# Tuning a helical minibinder against a DUF4160 domain-containing protein

Target, possibly one domain of the full protein: MPEICLFYGIRITMYYDDHNPPHFHATYAGFEAEVDILNVRVIKGFLPKRQLKLVLAWAEIHKDELMQNWELAKDHKPLMRINPLV

Starting binder, 92 residues: MEEREEVAEEFEELLRDFGIKEAKRQLSIKDLSMFLFLLVFKDSDPEDIEEYREEIKEKAEKLLNKYDKERYSPEFSRRVRERIEAVLEALQ

Folding the sequences together gives this model.
Amino acid sequence: MPEICLFYGIRITMYYDDHNPPHFHATYAGFEAEVDILNVRVIKGFLPKRQLKLVLAWAEIHKDELMQNWELAKDHKPLMRINPLV
Amino acid sequence: MEEREEVAEEFEELLRDFGIKEAKRQLSIKDLSMFLFLLVFKDSDPEDIEEYREEIKEKAEKLLNKYDKERYSPEFSRRVRERIEAVLEALQ
């Protein structure tokens, strides 16, 4: 499962050829959440409140890049790293 | 009610109050990233702020130094400055 970003101890990953809706995974300190890219909302799992807000802020900024990676992942192409929340 | 639904609702209100669509039009991606980071800490507990104190301070100072009222709408500039100042006050 490729890592596409890391910031503030939060790891962002995306599975190849996964089911809709377009989503990514965020992990922090053993917690994991799946986040809907288009709606910028958690669809499964849990992150502590602060880390979740950081992830949602990041996803809002990079929504287009996340969708691009989703399309690459559907075709099993290499994913691009995305800039961290600075 | 689940905690994730509460957090999502809080964040959506924060973005709405801030005016995320205008922010995306007016700020560079780098400045937007710094500003949204600061918005995450709005109304945070002191323990959370202390963990990120240096990062919050650095970003707030960078944004305040870069803002020129003539480059952005007066209303947007005021909202951004108010949010930055509120975060800096919480550091005290």

The site centred on a target helix carrying hydrophobic L52, L54, L56, A57 and I61 among charged K49, R50, K53 and E60. Target loops added Y8, F46 and the terminal V86. The binder met this surface mainly through helices 1, 3 and 4.

All structures and binding outcomes here were predicted, not measured. Each design was made from the best so far, the baseline, and its substitutions were kept only if it ranked better.

## 1. L32N, L36Q, F37N

On binder helix 3, L32 touched target I61, L36 touched target A57 and I61, and F37 lay against target Y8 and L54. The modelled interaction got far weaker, with no reliable binding arrangement. Polar amides probably could not replace this hydrophobic face.

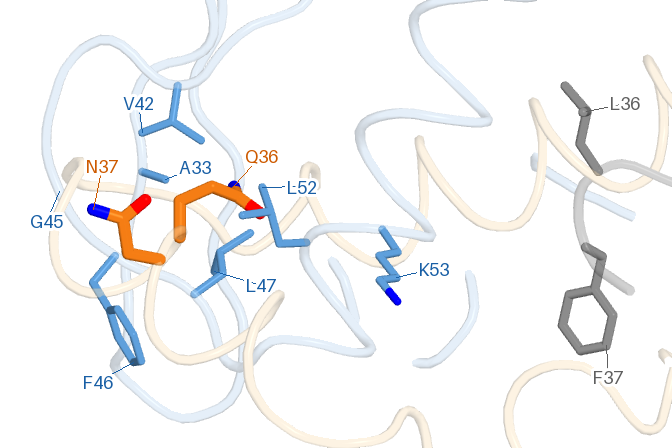
F37N and L36Q overlaid on the earlier pose, with old side chains gray, new ones orange and target residues, including F46, L52 and K53, blue. Throughout, dashed lines are the polar contacts of just the one model drawn; some don't hold up in repeat predictions, and the text doesn't count them.

## 2. V7I, E12V, V40F

On helix 1, V7 contacted target K49, L52 and K53, while E12 grazed target R41. On helix 3, V40 met target R50, K53 and L54. The design ranked far worse and could not be placed confidently. Crowding by phenylalanine was one plausible cause.

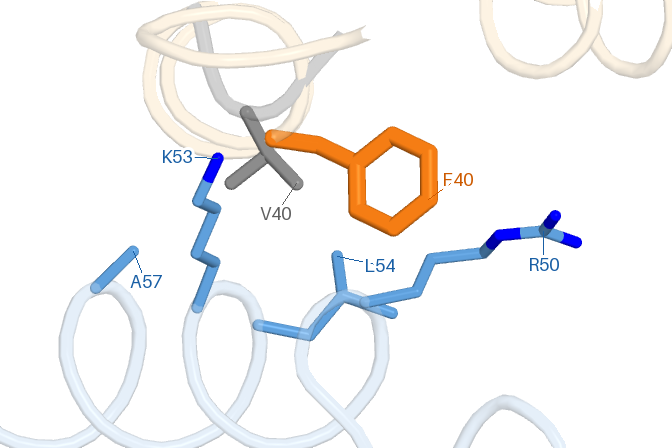
V40F beside target R50, K53, L54 and A57.

## 3. L36V

Binder L36 rested on target A57 and I61. Shortening it was predicted to impair binding, and the pose became uncertain. Valine is also hydrophobic, so leucine's reach and shape probably mattered.

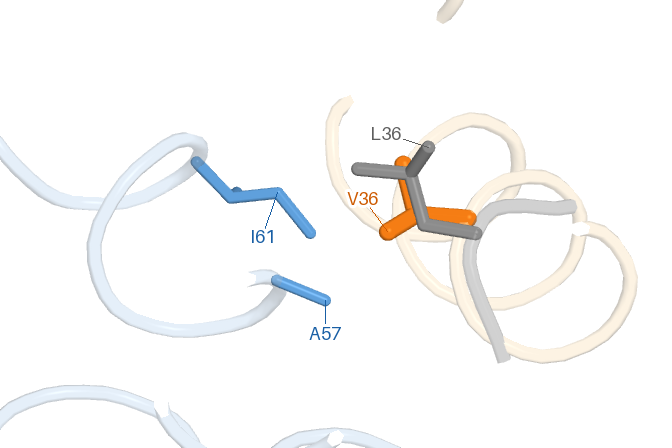
L36V with target A57 and I61.

## 4. R4N

R4, on helix 1, touched target V42 and hydrogen-bonded to the backbone of target G45. The substitution ranked better and was kept. N4 nestled against target V42, F46 and L52 and bonded to the backbone of target L47, suggesting that a short amide fitted this recess better.

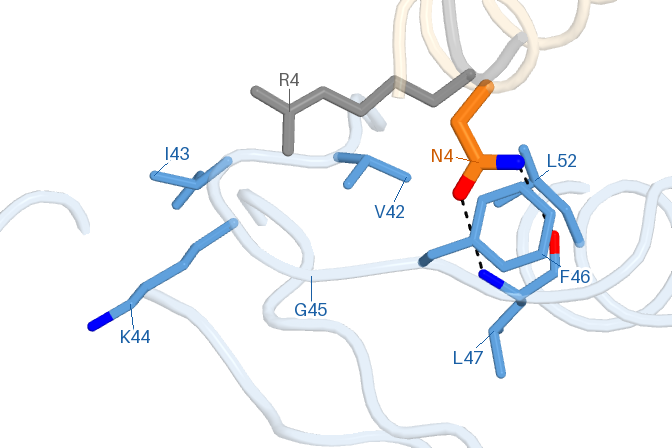
R4N among target V42, G45, F46, L47 and L52.

## 5. I29E, V40A, K59H

On helix 3, I29 brushed target I61, and V40 met target R50, K53 and L54. K59, on helix 4, hydrogen-bonded to the backbone of target V86. The modelled interaction got stronger, and all three were carried forward.

E29 touched target H62 and hydrogen-bonded to target N83, despite the like charge of target E65 nearby. A40 lay against target K53. H59 kept the backbone bond and, along with binder S33 and M34, gained packing against target V86. A closer fit around the target's tail may have helped, though no substitution was isolated.

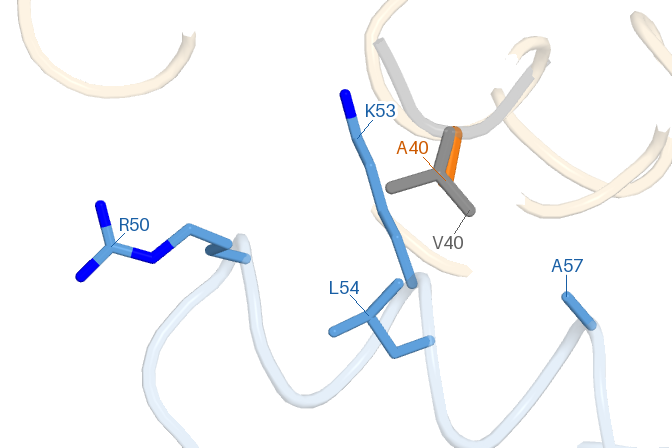
V40A with target R50, K53, L54 and A57.

## 6. S44A

S44, in a binder loop, only skimmed target K53. Alanine was predicted to improve binding and joined the baseline. A44 hardly reached target R50, and binder L15 and K24 lost packing against target E60, so the contacts did not explain the gain.

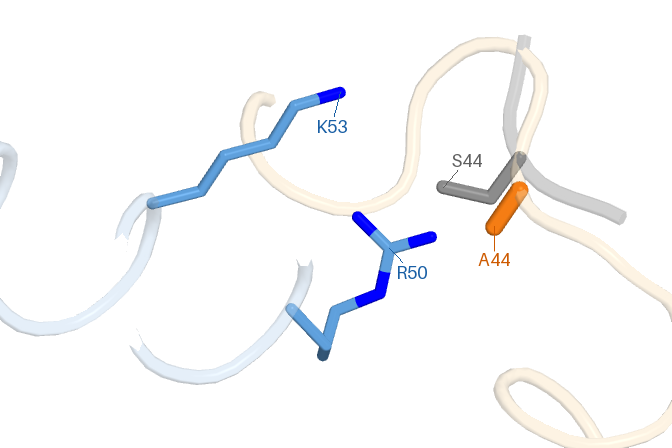
S44A near target R50 and K53.

## 7. E6R, I20L, K62A

I20, on helix 2, touched target E60, while binder E6 and K62 had no lasting contacts. The ranking was essentially unchanged, so the baseline stayed. L20 kept the same partner and the other two remained outside the interface. A new salt bridge between binder E12 and target R41 brought no evident net benefit.

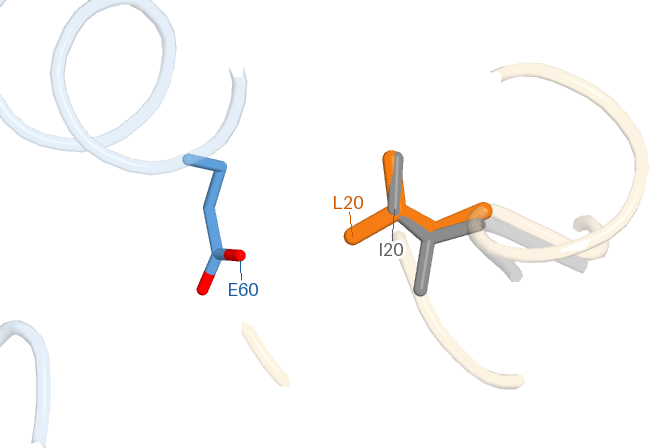
I20L beside target E60.

## 8. L36F, F41Y, H59W

Binder L36 contacted target A57 and I61, F41 lay against target R50, and H59 held target V86. This combination ranked worse. The larger rings kept those neighbours, but binder positions 33 and 59 lost their hydrogen bonds to the target V86 backbone, perhaps displaced by the added bulk.

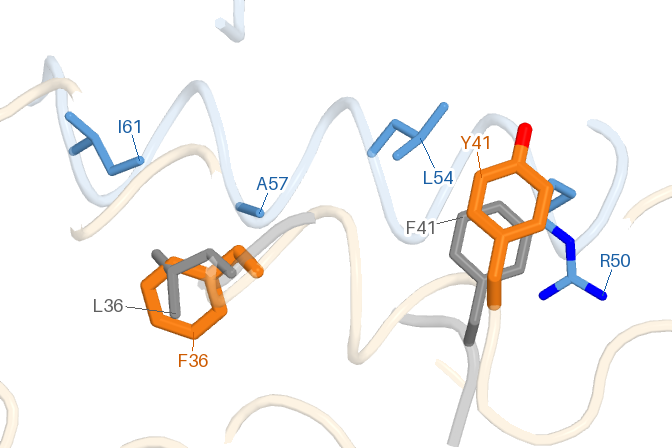
L36F and F41Y with target R50, L54, A57 and I61.

## 9. K24Y, F37Y, E55Q

K24, on helix 2, made a salt bridge and a backbone hydrogen bond with target E60. Binder F37 and E55 both touched target Y8, with F37 also meeting target L54. Predicted binding was greatly impaired, and no dependable pose emerged. Losing the charge pair or burying a hydroxyl could have been responsible.

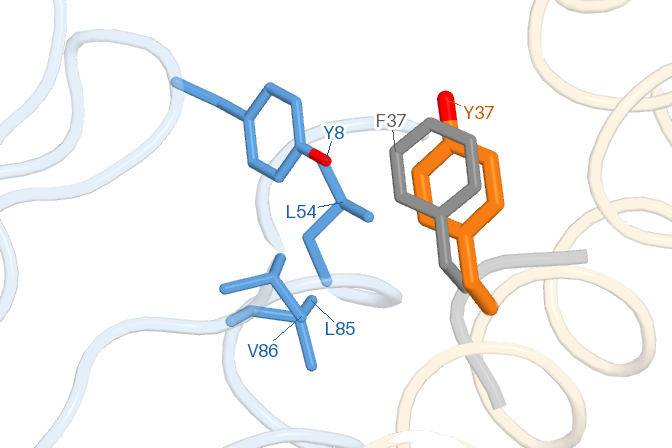
F37Y among target Y8, L54, L85 and V86.

## 10. V7A, L36I, A44L

Binder V7 touched target K49, L52 and K53, L36 covered target A57 and I61, and A44 grazed target R50. The modelled interaction became much weaker. A7 reached only target K49, I36 kept its partners, and L44 found none. Binder F11 also lost target K53, so looser packing along helix 1 may have contributed.

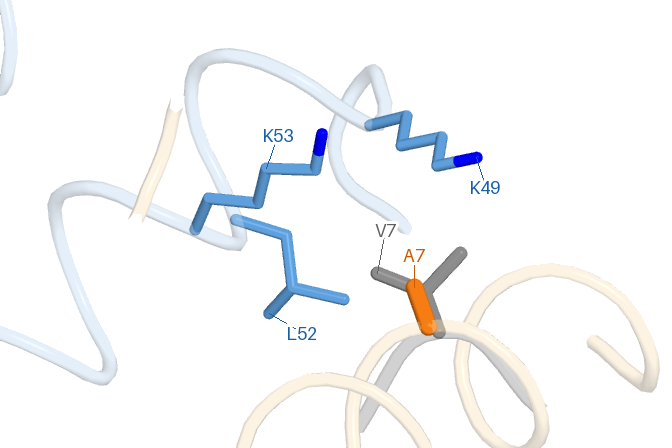
V7A with target K49, L52 and K53.

## 11. F11P

F11, on helix 1, lay across target K53, L56 and A57. Proline ranked far worse. It made no steady contact, the binder shifted, and N4 lost target F46, L47 and L52. Besides removing the ring, proline probably distorted the helix, since it lacks a backbone NH.

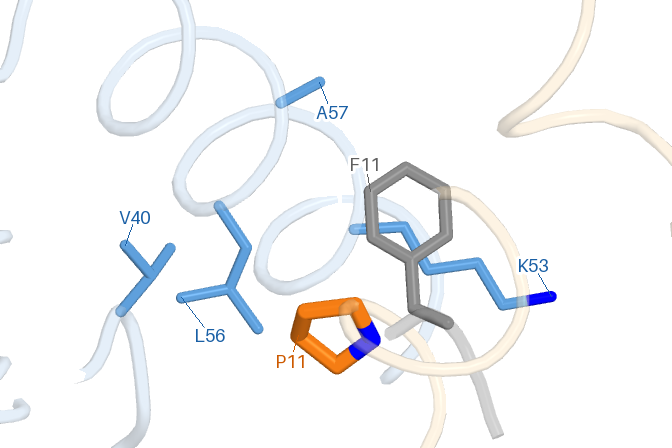
F11P near target K53, L56 and A57.

## 12. M1L, K24S, F37Y

Binder M1 brushed target F46, K24 paired with target E60, and F37 contacted target Y8 and L54. These substitutions were expected to hurt badly, and placement was unreliable. As in design 9, K24 and F37 changed together, so their effects could not be separated.

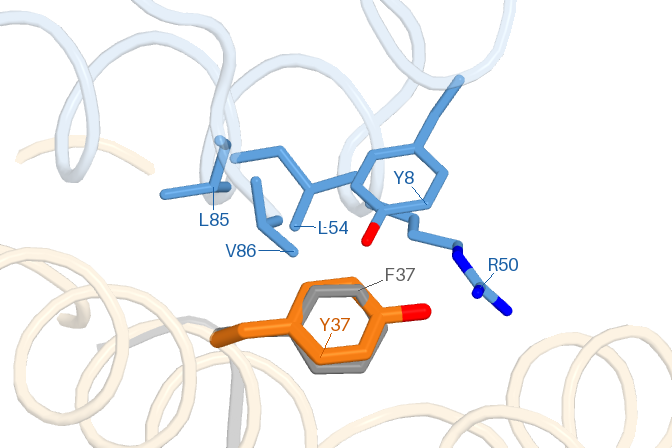
F37Y with target Y8, R50, L54 and V86.

## 13. S33Y, F37L, Y52M

Binder S33 hydrogen-bonded to the target V86 backbone. F37 and helix 4's Y52 both touched target Y8 and L54, and Y52 also bonded to target Q51. The design ranked much worse. Y33 moved to target W58, I61 and L85, while L37 and M52 kept only target L54. Uncovering target Y8 and losing the tail bond were likely costs.

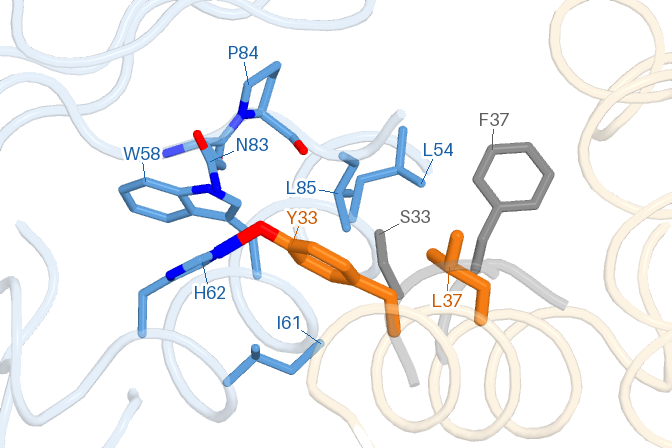
S33Y and F37L with target L54, W58, I61 and L85.

## 14. E2S, R79K, R83A

E2, near the binder's N-terminus, and R79 and R83, on helix 5, had no persistent target contacts. The modelled interaction strengthened, making this the baseline. The new residues also stayed clear of the target. Binder L15 regained target E60, but the contacts offered little explanation.

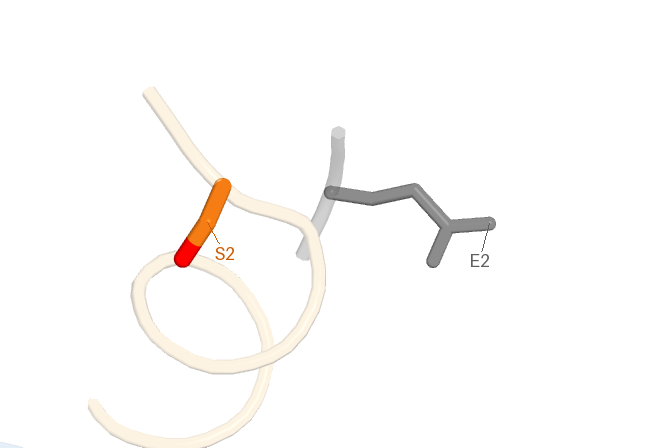
E2S, with no target residue close enough to draw.

## 15. E12V, S33E, A40F

Binder E12 skimmed target N39, S33 held target V86, and A40 touched target K53. The result ranked far worse, without a trustworthy pose. Glutamate may have repelled the target's terminal carboxylate, or phenylalanine may have crowded its helix. However, E12V accompanied F40 both here and in design 2.

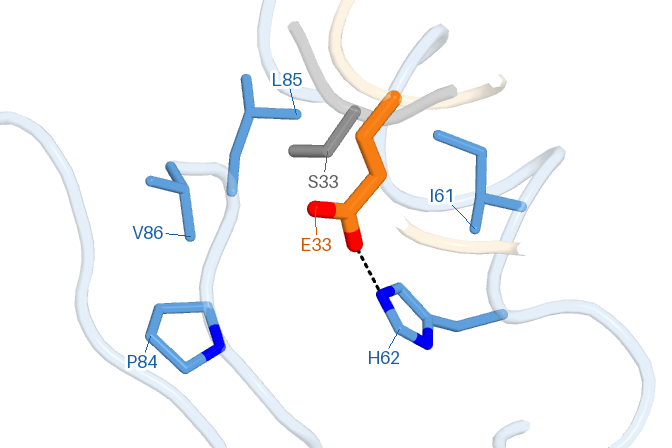
S33E near target I61, H62, L85 and V86.

## 16. V7T, I20L, Y67F

Binder V7 contacted target K49, L52 and K53, I20 touched target E60, and helix 4's Y67 had no steady partner. The trio was predicted to improve binding and was kept. T7 and L20 retained those contacts and F67 added none, leaving the cause unclear. Threonine may have suited the flanking target lysines by adding polarity to a valine-like shape.

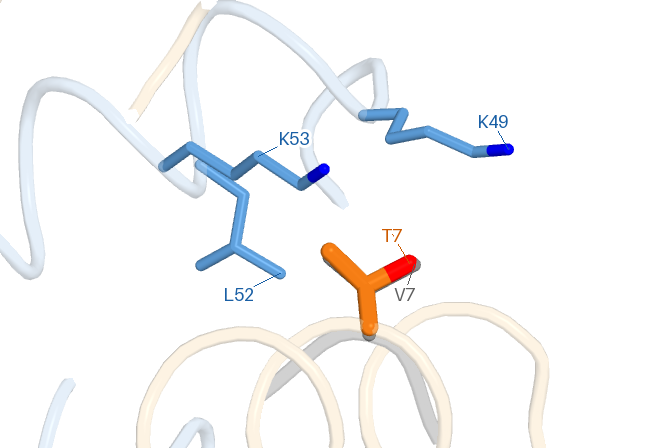
V7T among target K49, L52 and K53.

## 17. E12R, K30F, Y52F

Binder E12 formed a salt bridge with target R41, K30 grazed target V86, and Y52 met target Y8, Q51 and L54. Predicted binding held about level, so nothing was kept. R12 bonded to the backbone of target V40, F30 touched target V86, and F52 contacted target Y8 and R50. New contacts may have offset those lost.

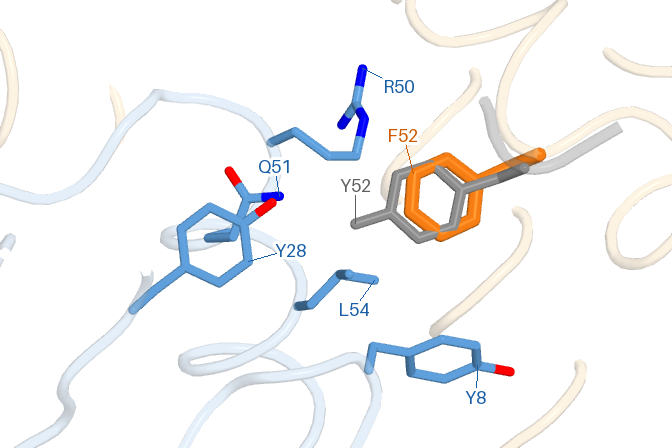
Y52F with target Y8, R50, Q51 and L54.

## 18. N4D, L15A, E55A

Binder N4 sat against target V42, F46 and L52 and bonded to target L47. L15 brushed target E60, and E55 touched target Y8. The modelled interaction got weaker. D4 preserved its contacts, A15 had none, and A55 scarcely reached target Y8. A charge in a hydrophobic recess, or the reduced packing, could explain the decline.

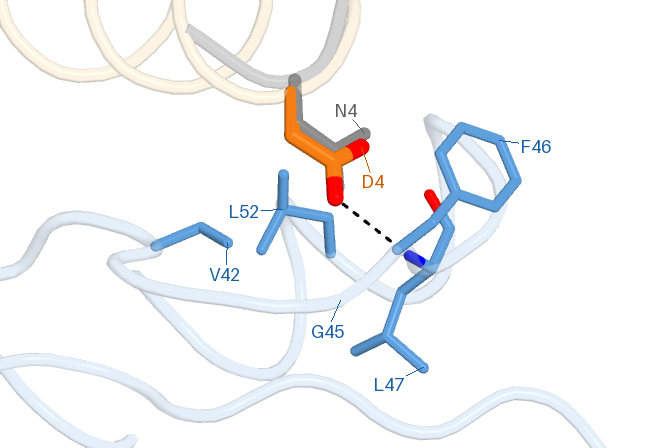
N4D among target V42, F46, L47 and L52.

## 19. L32G, A44W, Y52W

Binder L32 touched target I61, A44 skimmed target R50, and Y52 met target Y8, Q51 and L54. This set was expected to hurt severely, and its pose was uncertain. Glycine probably removed packing and loosened helix 3, while the tryptophans may have been too large.

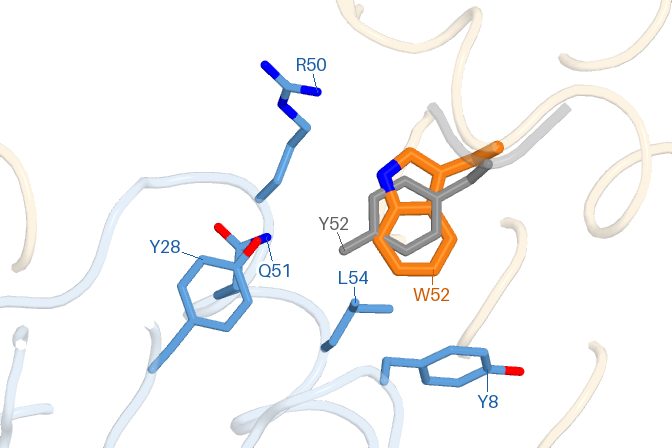
Y52W with target Y8, Y28, R50, Q51 and L54.

## What the predictions favored

Design 16 was the best overall and ranked far better than the start. It carried E2S, R4N, V7T, I20L, I29E, V40A, S44A, K59H, Y67F, R79K and R83A, and its interface was confidently predicted.

Final binder: MSENEETAEEFEELLRDFGLKEAKRQLSEKDLSMFLFLLAFKDADPEDIEEYREEIKEHAEKLLNKFDKERYSPEFSRKVREAIEAVLEALQ

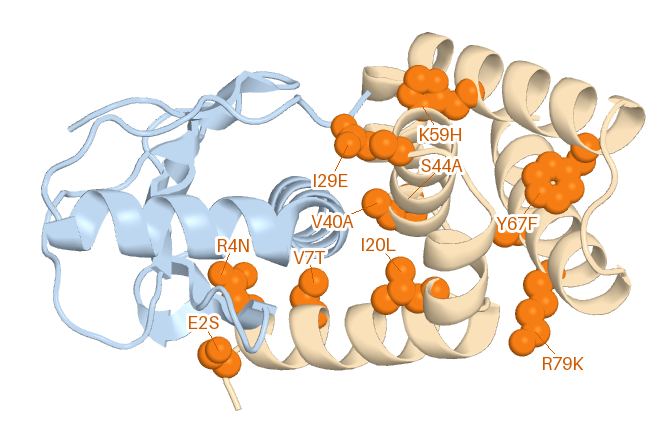
The final complex, with the target pale blue, the binder pale orange and side chains that differ from the start as orange spheres.

The predictions favored a closely fitted hydrophobic core, with binder F11, L32, L36 and F37 covering target Y8 and the helix from K53 to I61. Single substitutions supported leucine over valine at binder position 36, phenylalanine over proline at 11, asparagine over arginine at 4, and alanine over serine at 44. Combined substitutions pointed less directly to phenylalanine at 37, threonine at 7, small residues at 33 and 40, and tyrosine or phenylalanine at 52.

Around that core, the favored design hydrogen-bonded to the target backbone, through N4 to target L47 and through S33 and H59 to target V86. It also paired binder K24 with target E60 and binder D48 with target R50. The changes to avoid, by these predictions, were polar or reshaped core residues, helix breakers in the contact helices, and bulky side chains at binder positions 33, 40 and 44.